Mutational analysis of a minibinder against an Hpt domain-containing protein

The target is an Hpt domain-containing protein.

Target sequence: MSGPQDPVVAEAMNRLWQKYLPQIEERVATLQRAADSLASGDLSPIEQKKAASDAHKLAGVLGTFGLTDGTDLAREAEGLYEGSEEEMRRLAARLATIAEGLQAMIANRK

Starting binder sequence: DFLEYFLKLIEKHKENSSKDEDEQKFLKDLFEIAIEVSDLTDDDGYDPDFERKIREIMEKYSQ

Structure prediction before any mutation:
Amino acid sequence: MSGPQDPVVAEAMNRLWQKYLPQIEERVATLQRAADSLASGDLSPIEQKKAASDAHKLAGVLGTFGLTDGTDLAREAEGLYEGSEEEMRRLAARLATIAEGLQAMIANRK
Amino acid sequence: DFLEYFLKLIEKHKENSSKDEDEQKFLKDLFEIAIEVSDLTDDDGYDPDFERKIREIMEKYSQ
């Protein structure tokens, strides 16, 4: 009977989600701002490093809550921000789409 | 399998974990939830090995 589908487990995991939701939202906002700065040509190395770090942490935490599509999106964003500048700039629209998808996913989870 | 589920989550985060304060705090909260849920689940009964195993893992992360 035990497992992530158990109502007792689900309620406990939801309490954990609510506790960490503000931090999760702030990290998605970091990705949103980084994508905006990249599109404007204004992404600094500090912002780029923070976006990669927050994407890494989002991938881990979203996976714990069963949001595997969010983990996949966050890992893609991390890889792009850590990769070559040329590829990152070429895929700037994709990074914006990733940030939008993460925000929608979090809003629907609530 | 509840114990096994949480142990797999903890081991996954351990493999990916850094000494990052945010990850350590999240793992501690996850450990505490695992213990709480174990105490509330009457079907499996009390399992002193589960609590000991969780505490041993927590001690490893503290070093």

All structures and binding effects described here are predicted by computation, and none has been measured.

1. The first trial changes binder Phe2 to Ser, Glu23 to Asn, Leu40 to Lys and Tyr61 to Phe. In the starting design, the initial baseline, Phe2 rests on target Ser2 and Val9, Glu23 grazes target His56, and Leu40 meets target Val8. Predicted binding resembles that of the baseline, which is retained. The variant cannot be placed reliably on the target, so its contacts offer no explanation.

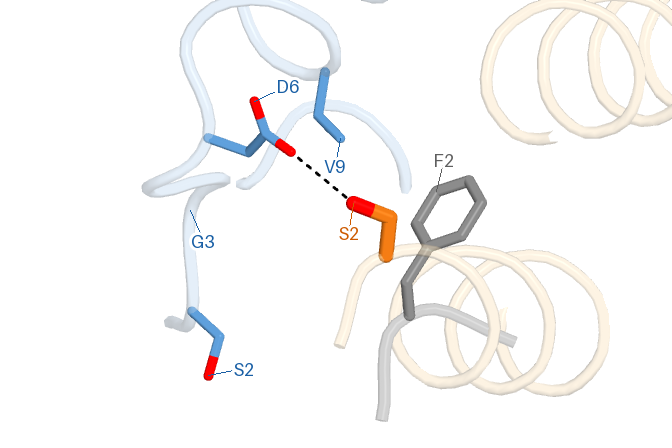
Binder Phe2 to Ser beside target Ser2 and Val9, with the old side chain gray, the new one orange and target residues blue. Only one of the repeated predictions is pictured each time, with dashes for its possible hydrogen bonds; the discussion ignores those that don't recur across predictions.

2. Binder Phe2 changes to Tyr, His13 to Tyr, Phe26 to Ser and Ile33 to Phe. His13 hydrogen-bonds to target Thr64, Ile33 lies against target Ala12 and Leu16, and Phe26, in helix 2, sits among target Leu16, Tyr20, Val61, Thr64 and Phe65. As a result of these mutations, predicted affinity decreases. No dependable pose emerges. Removing an aromatic ring from a largely hydrophobic patch is a plausible cause, though it is not tested alone.

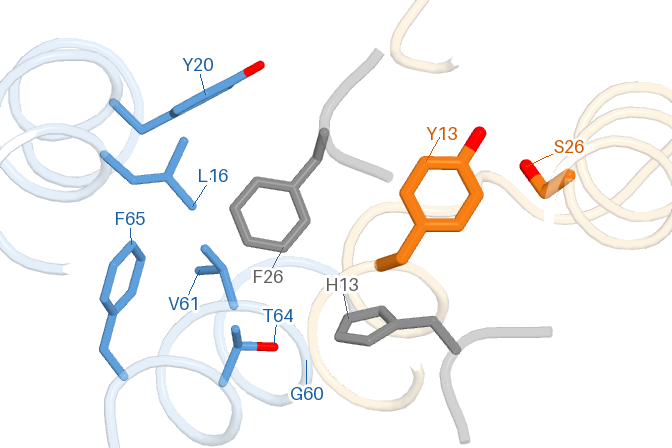
Binder Phe26 to Ser and His13 to Tyr, overlaid on the baseline pose, with target Leu16, Tyr20, Val61, Thr64 and Phe65.

3. Binder Asp22 to Glu lengthens a helix 2 side chain that forms salt bridges with target Arg27 and Lys57. The variant is expected to keep the affinity of the baseline and is not adopted. Glu22 makes the same salt bridges, suggesting that these flexible basic partners accommodate either length of acid.

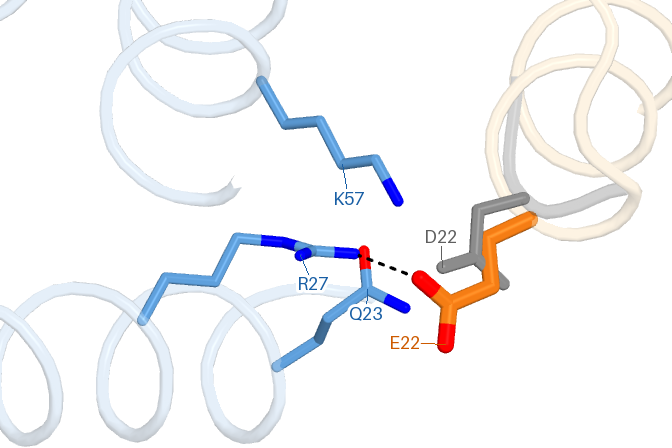
Binder Asp22 to Glu, with target Gln23, Arg27 and Lys57.

4. Binder Asp22 to Tyr replaces the same acid, while Thr41 to His alters a residue with no stable target contact. Modelled binding trails that of the baseline. The variant's placement is uncertain, but neutral tyrosine cannot form salt bridges with target Arg27 and Lys57, which may account for the loss.

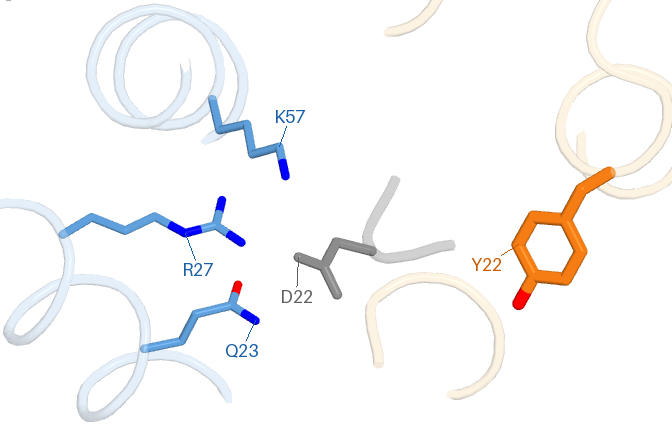
Binder Asp22 to Tyr, overlaid on the baseline pose, with target Arg27 and Lys57.

5. Binder Asp1 changes to Ser and Ser18 to Pro. Asp1 grazes target Ser2, and Ser18, in the loop between helices 1 and 2, has no regular partner. With these mutations, computed affinity increases, and the variant becomes the baseline. Ser1 remains marginal, whereas Pro18 lies against target His56 and Lys57. Binder His13 gains contact with target Val61 and a hydrogen bond to the target Gly60 backbone. Proline may stiffen the loop in a useful shape, although the mutations are not separated here.

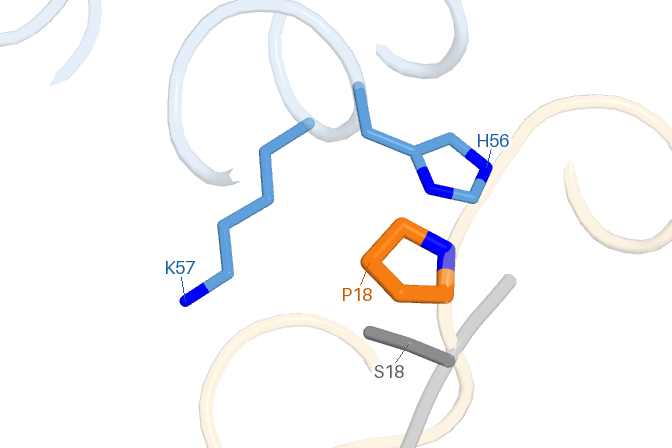
Binder Ser18 to Pro, with the old binder overlaid on the new pose, beside target His56 and Lys57.

6. Binder Tyr5 changes to Trp, Lys25 to His, Val37 to Tyr and Asp44 to Met. Tyr5 covers target Gly3, Pro4 and Val9, Val37 meets target Val8 and Val9, and the other two make only glancing contact. The variant is predicted to lose much of its affinity. It has no reliable pose, but the larger rings at positions 5 and 37 could crowd the target's N-terminal region.

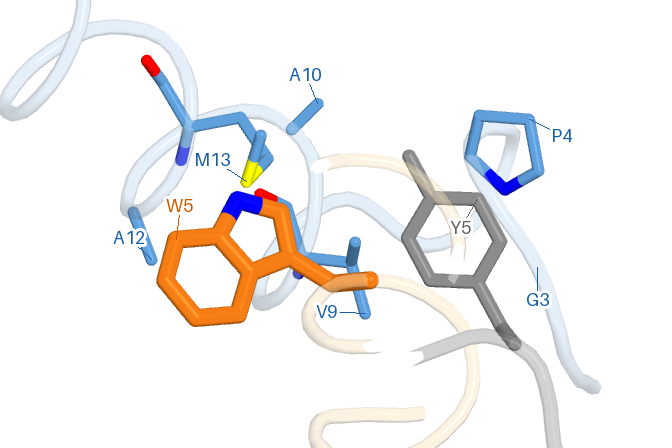
Binder Tyr5 to Trp, overlaid on the baseline pose, with target Gly3, Pro4 and Val9.

7. This trial combines binder Leu9 to Arg, Asn16 to Ala, Asp22 to Ala and Glu23 to Asp. Leu9 touches target Met13 and Thr64, Asn16 hydrogen-bonds to target His56 and Arg75, Asp22 holds its salt bridges, and Glu23 brushes target Lys57. Predicted binding falls far behind that of the baseline. The new contacts are uncertain. Placing a charge against methionine and removing the Asp22 carboxylate could both contribute.

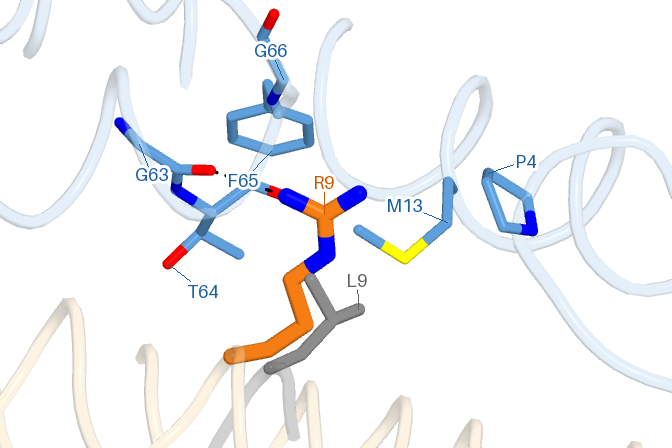
Binder Leu9 to Arg, with target Met13, Thr64 and Phe65.

8. Binder His13 changes to Phe, Lys25 to Ala and Thr41 to Leu. His13, in helix 1, lies over target Gly60 and Val61 and hydrogen-bonds to target Gly60 and Thr64. Lys25 skims target Tyr20, and Thr41 lacks a stable partner. As a result of the mutations, modelled affinity increases, and all three enter the baseline. Phe13 keeps the packing without the hydrogen bonds, while Leu41 just reaches target Ser2, Asp6 and Val8. Binder Asn16 and Ser17 gain hydrogen bonds to target His56. A nonpolar ring may suit the glycine and valine surface better, though its share of the gain is unknown.

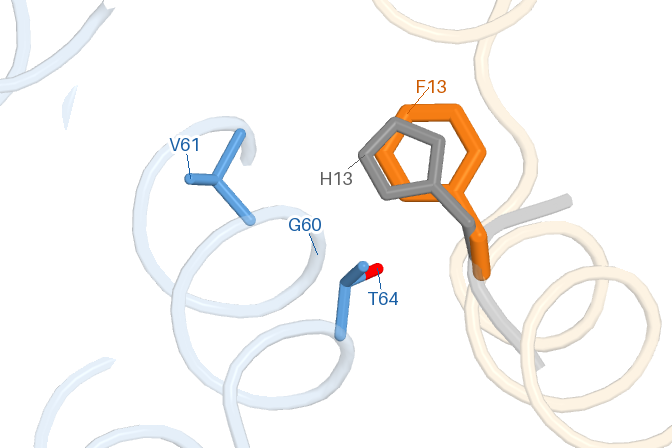
Binder His13 to Phe, with target Gly60, Val61 and Thr64.

9. Binder Asn16 to Thr alters the end of helix 1, where Asn16 contacts target Ala59 and Gly60 and hydrogen-bonds to target His56 and Arg75. The variant is expected to match the baseline in affinity and is not carried forward. Thr16 keeps its backbone hydrogen bond to target His56 and its contact with target Gly60. The asparagine's side-chain hydrogen bonds disappear, suggesting that they add little.

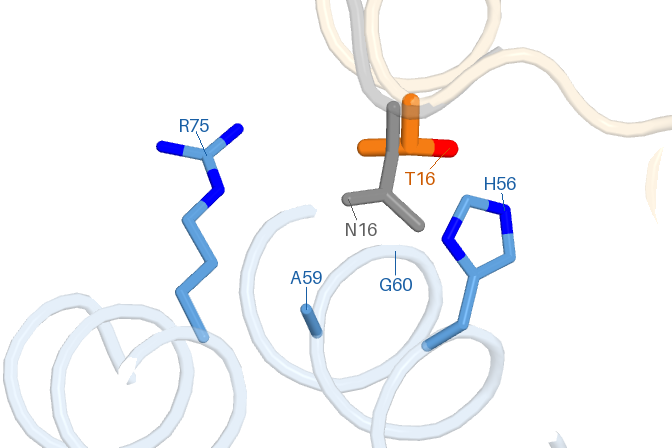
Binder Asn16 to Thr, with target His56, Gly60 and Arg75.

10. Binder Asn16 to Lys replaces the same residue, and Glu23 to Ala trims a side chain resting on target Lys57. Computed binding is weaker than that of the baseline. Lys16 touches target Thr71 in place of the former partners, Ala23 loses contact, and binder Ser17 no longer hydrogen-bonds to target His56. A positive charge near target Arg75 may be unfavorable, but the lost packing at position 23 could also matter.

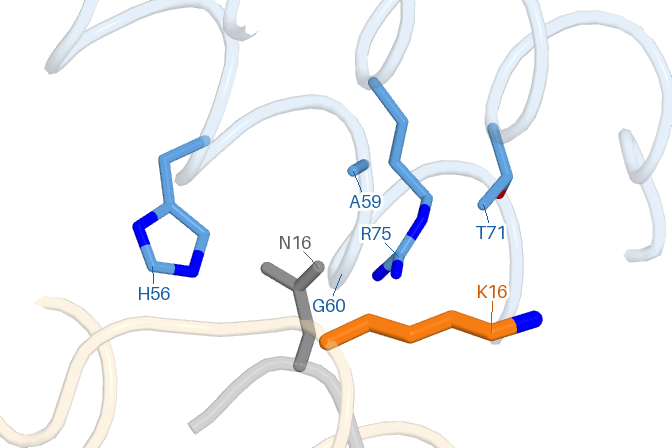
Binder Asn16 to Lys, with target His56, Thr71 and Arg75.

11. Binder Leu9 changes to Ala, Glu23 to Arg, Ile33 to Leu and Leu41 to Ala. The first three contact target Met13, Lys57 and Ala12, respectively, while Leu41 is peripheral. With these mutations, predicted affinity drops sharply. No trustworthy pose is available. Repulsion between Arg23 and target Lys57 and reduced hydrophobic packing are both possible causes.

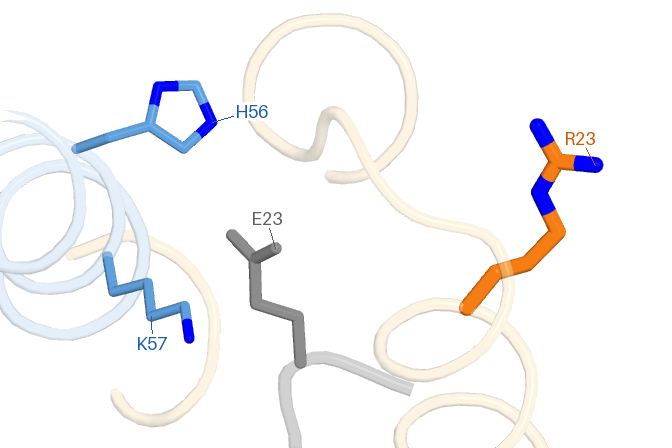
Binder Glu23 to Arg, overlaid on the baseline pose, with target His56 and Lys57.

12. Binder Phe2 to Ala removes a ring that leans on target Val9 from the start of helix 1. The variant is predicted to gain affinity and becomes the baseline. Ala2 only brushes target Ser2, so the contacts do not explain the improvement, although the ring is evidently dispensable in this model.

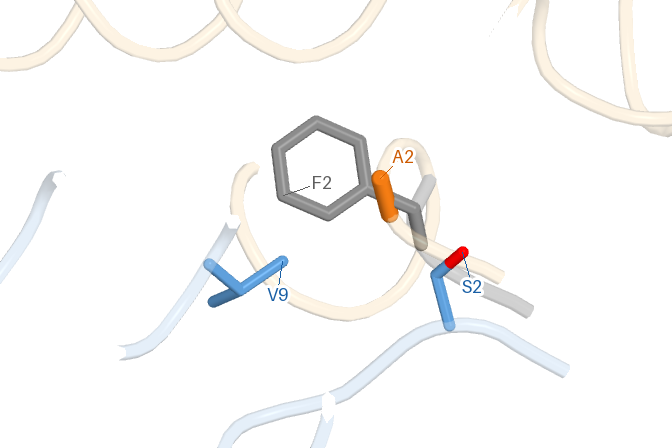
Binder Phe2 to Ala, with target Ser2 and Val9.

13. Binder Glu4 changes to Lys, Phe6 to Leu and Asn16 to Asp. Glu4 has no regular partner, Phe6 covers target Val9 and Met13, and Asn16 engages target His56, Gly60 and Arg75. Modelled binding trails that of the baseline. Asp16 forms a salt bridge with target Arg75, but Leu6 no longer reaches target Met13, and binder Ser17 loses its hydrogen bond to target His56. Such losses may outweigh the new charge pair.

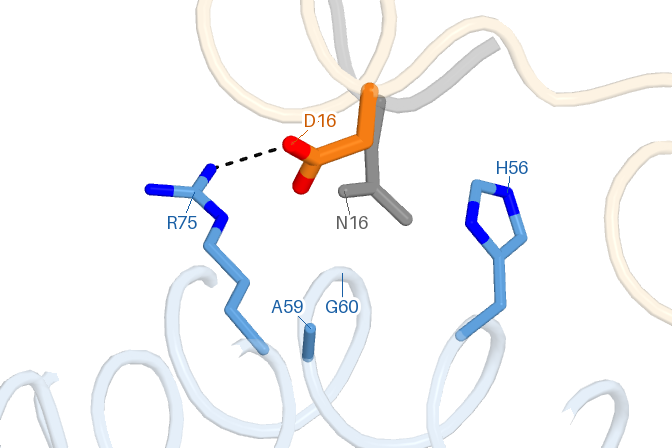
Binder Asn16 to Asp, with target His56, Gly60 and Arg75.

14. This trial combines binder Asn16 to Gln, Glu23 to Tyr and Leu30 to Tyr. Asn16 engages target His56, Gly60 and Arg75, Glu23 rests on target Lys57, and Leu30 meets target Thr64. As a result of the mutations, computed affinity decreases greatly. The variant has no well-defined pose. All three side chains grow, so crowding is a reasonable but unconfirmed explanation.

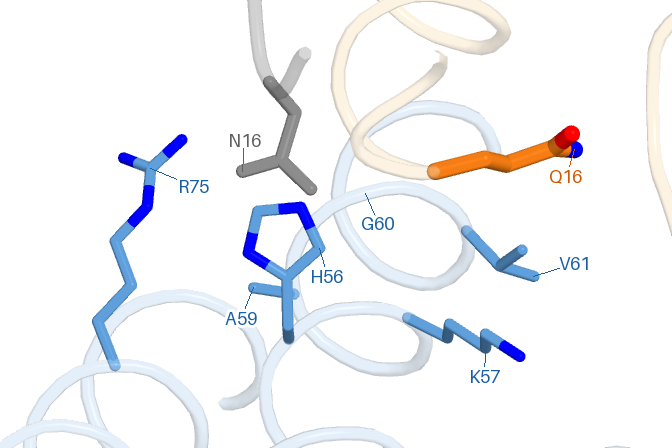
Binder Asn16 to Gln, overlaid on the baseline pose, with target His56, Gly60 and Arg75.

15. Binder Asn16 changes to Tyr, Asp20 to Glu and Val37 to Leu. Asn16 has the partners just described, loop residue Asp20 both lies against and forms a salt bridge with target Lys57, and Val37 skims target Val8, Val9 and Ala12. The variant is expected to suffer a large loss of affinity. Tyr16 spreads over target Ala59, Gly60 and Thr71 without bonding to target Arg75, and binder Ser17 loses its hydrogen bond. Glu20 keeps the salt bridge but not the packing, and Leu37 grazes only target Val8. A poorer fit around the loop may contribute, though these shifts do not clearly explain so large a loss.

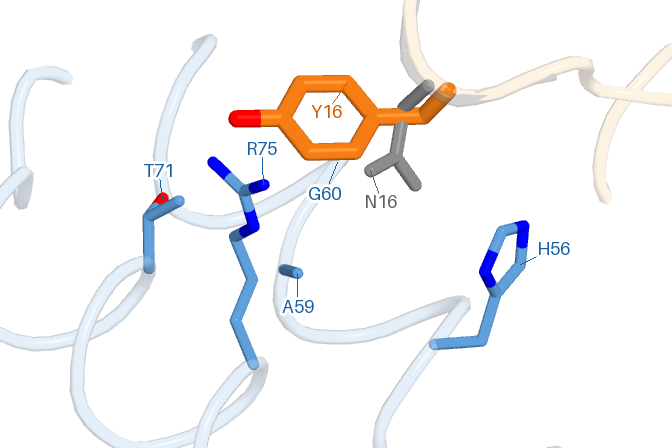
Binder Asn16 to Tyr, with target His56, Ala59, Gly60, Thr71 and Arg75.

16. Binder Glu23 to Asp shortens the helix 2 acid that rests on target Lys57. Predicted binding falls below that of the baseline. Asp23 forms a salt bridge with that lysine, but binder Asp22 loses both its salt bridge and its packing there. The shorter acid appears to compete with its neighbor, displacing a more useful arrangement.

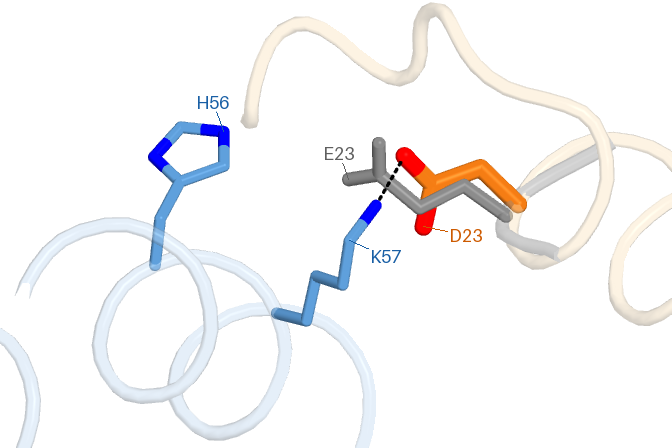
Binder Glu23 to Asp, with target His56 and Lys57.

17. Binder Ser1 changes to Asp and Ser17 to Asp. Ser1 brushes target Ser2, and the Ser17 backbone hydrogen-bonds to target His56. With these mutations, modelled affinity holds, and the baseline is unchanged. Asp1 has no stable contact, while Asp17 keeps the hydrogen bond, presumably because it requires only the backbone. Tolerance of the restored Asp1 hints that Pro18 mattered more in trial 5.

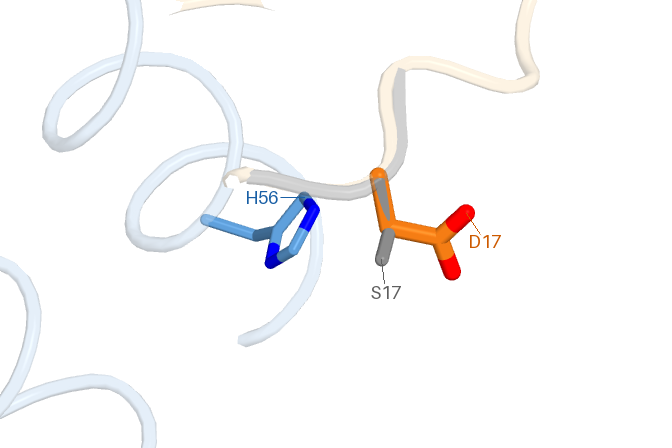
Binder Ser17 to Asp, with target His56.

18. Binder Tyr46 to Glu alters a loop residue with no lasting target contact. The variant is predicted to keep the affinity of the baseline and is not adopted. Glu46 also stays clear of the target, which probably explains the result. Binder Ser1 gains a backbone hydrogen bond to target Ser2 without evident benefit.

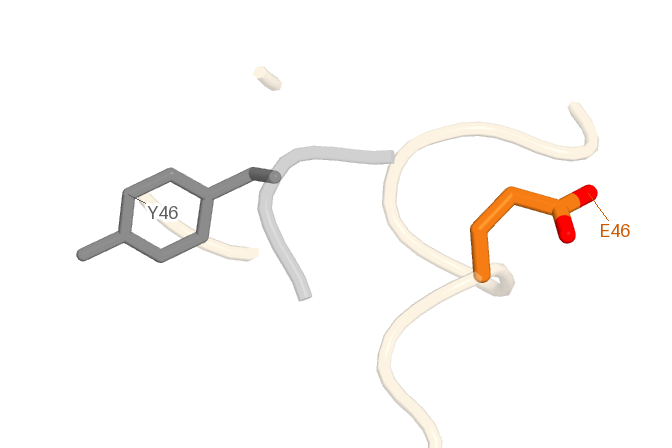
Binder Tyr46 to Glu, with the old binder overlaid on the new pose and no target residue near enough to draw.

19. Binder Glu11 changes to Arg, Leu40 to Ile, Gly45 to Pro and Glu56 to Lys. Only Leu40, late in helix 2, touches the target, and only lightly at Val8. Computed binding surpasses that of the baseline, and all four mutations are kept. Ile40 sits more fully against target Val8, binder Ile33 loses contact with target Ala12, and the other new residues have no stable partners. Closer packing, a stiffer loop or the less negative net charge could each contribute.

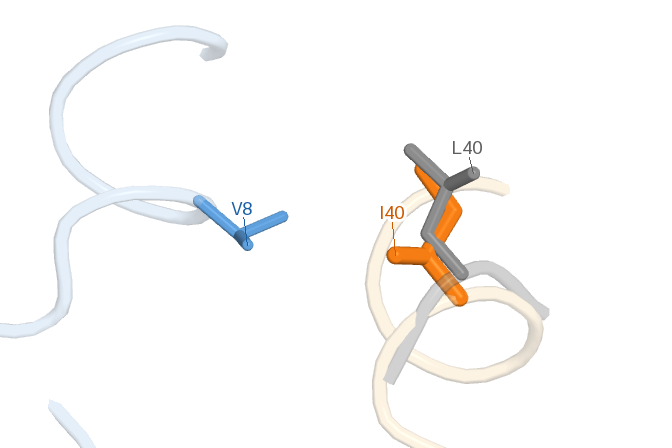
Binder Leu40 to Ile, with target Val8.

The trial 19 variant is the best design overall, with a confidently modelled interface and far better predicted binding than the starting binder. It carries Asp1 to Ser, Phe2 to Ala, Glu11 to Arg, His13 to Phe, Ser18 to Pro, Lys25 to Ala, Leu40 to Ile, Thr41 to Leu, Gly45 to Pro and Glu56 to Lys.

Final binder sequence: SALEYFLKLIRKFKENSPKDEDEQAFLKDLFEIAIEVSDILDDDPYDPDFERKIRKIMEKYSQ

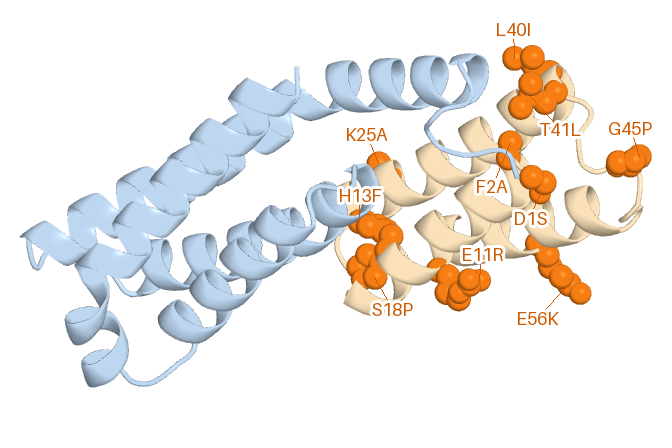
The final complex, with the target pale blue, the binder pale orange and side chains that differ from the start as orange spheres.

The predictions favor a binder with a hydrophobic face bordered by acids. At its center, aromatic Phe26 sits among target Leu16, Tyr20, Val61, Thr64 and Phe65, supported by binder Leu30 and Ile33, while binder Phe13 covers target Gly60 and Val61. Binder Tyr5, Phe6 and Leu9 extend the face over target Pro4, Val9 and Met13, and aliphatic residues at binder positions 37, 40 and 41 gather around target Val8. Alanine is preferred to phenylalanine at binder position 2.

On the polar border, the favored design sets Asp20, Asp22 and Glu23 around target Lys57, with Asp22 also reaching target Arg27; glutamate serves about as well at position 22. Binder Asp29 and Glu36 pair with target Lys19 and Arg15, although neither is varied. The backbone at binder positions 16 and 17 hydrogen-bonds to target His56, and the predictions favor a compact, neutral Asn or Thr at 16 and probably proline at 18.

The clearest change to avoid is shortening binder Glu23 to Asp. Less directly, the combined mutations argue against removing the ring at binder position 6 or 26, neutralizing position 22, placing positive charge at 9, 16 or 23, and adding bulk at 5, 16, 23, 30 or 37.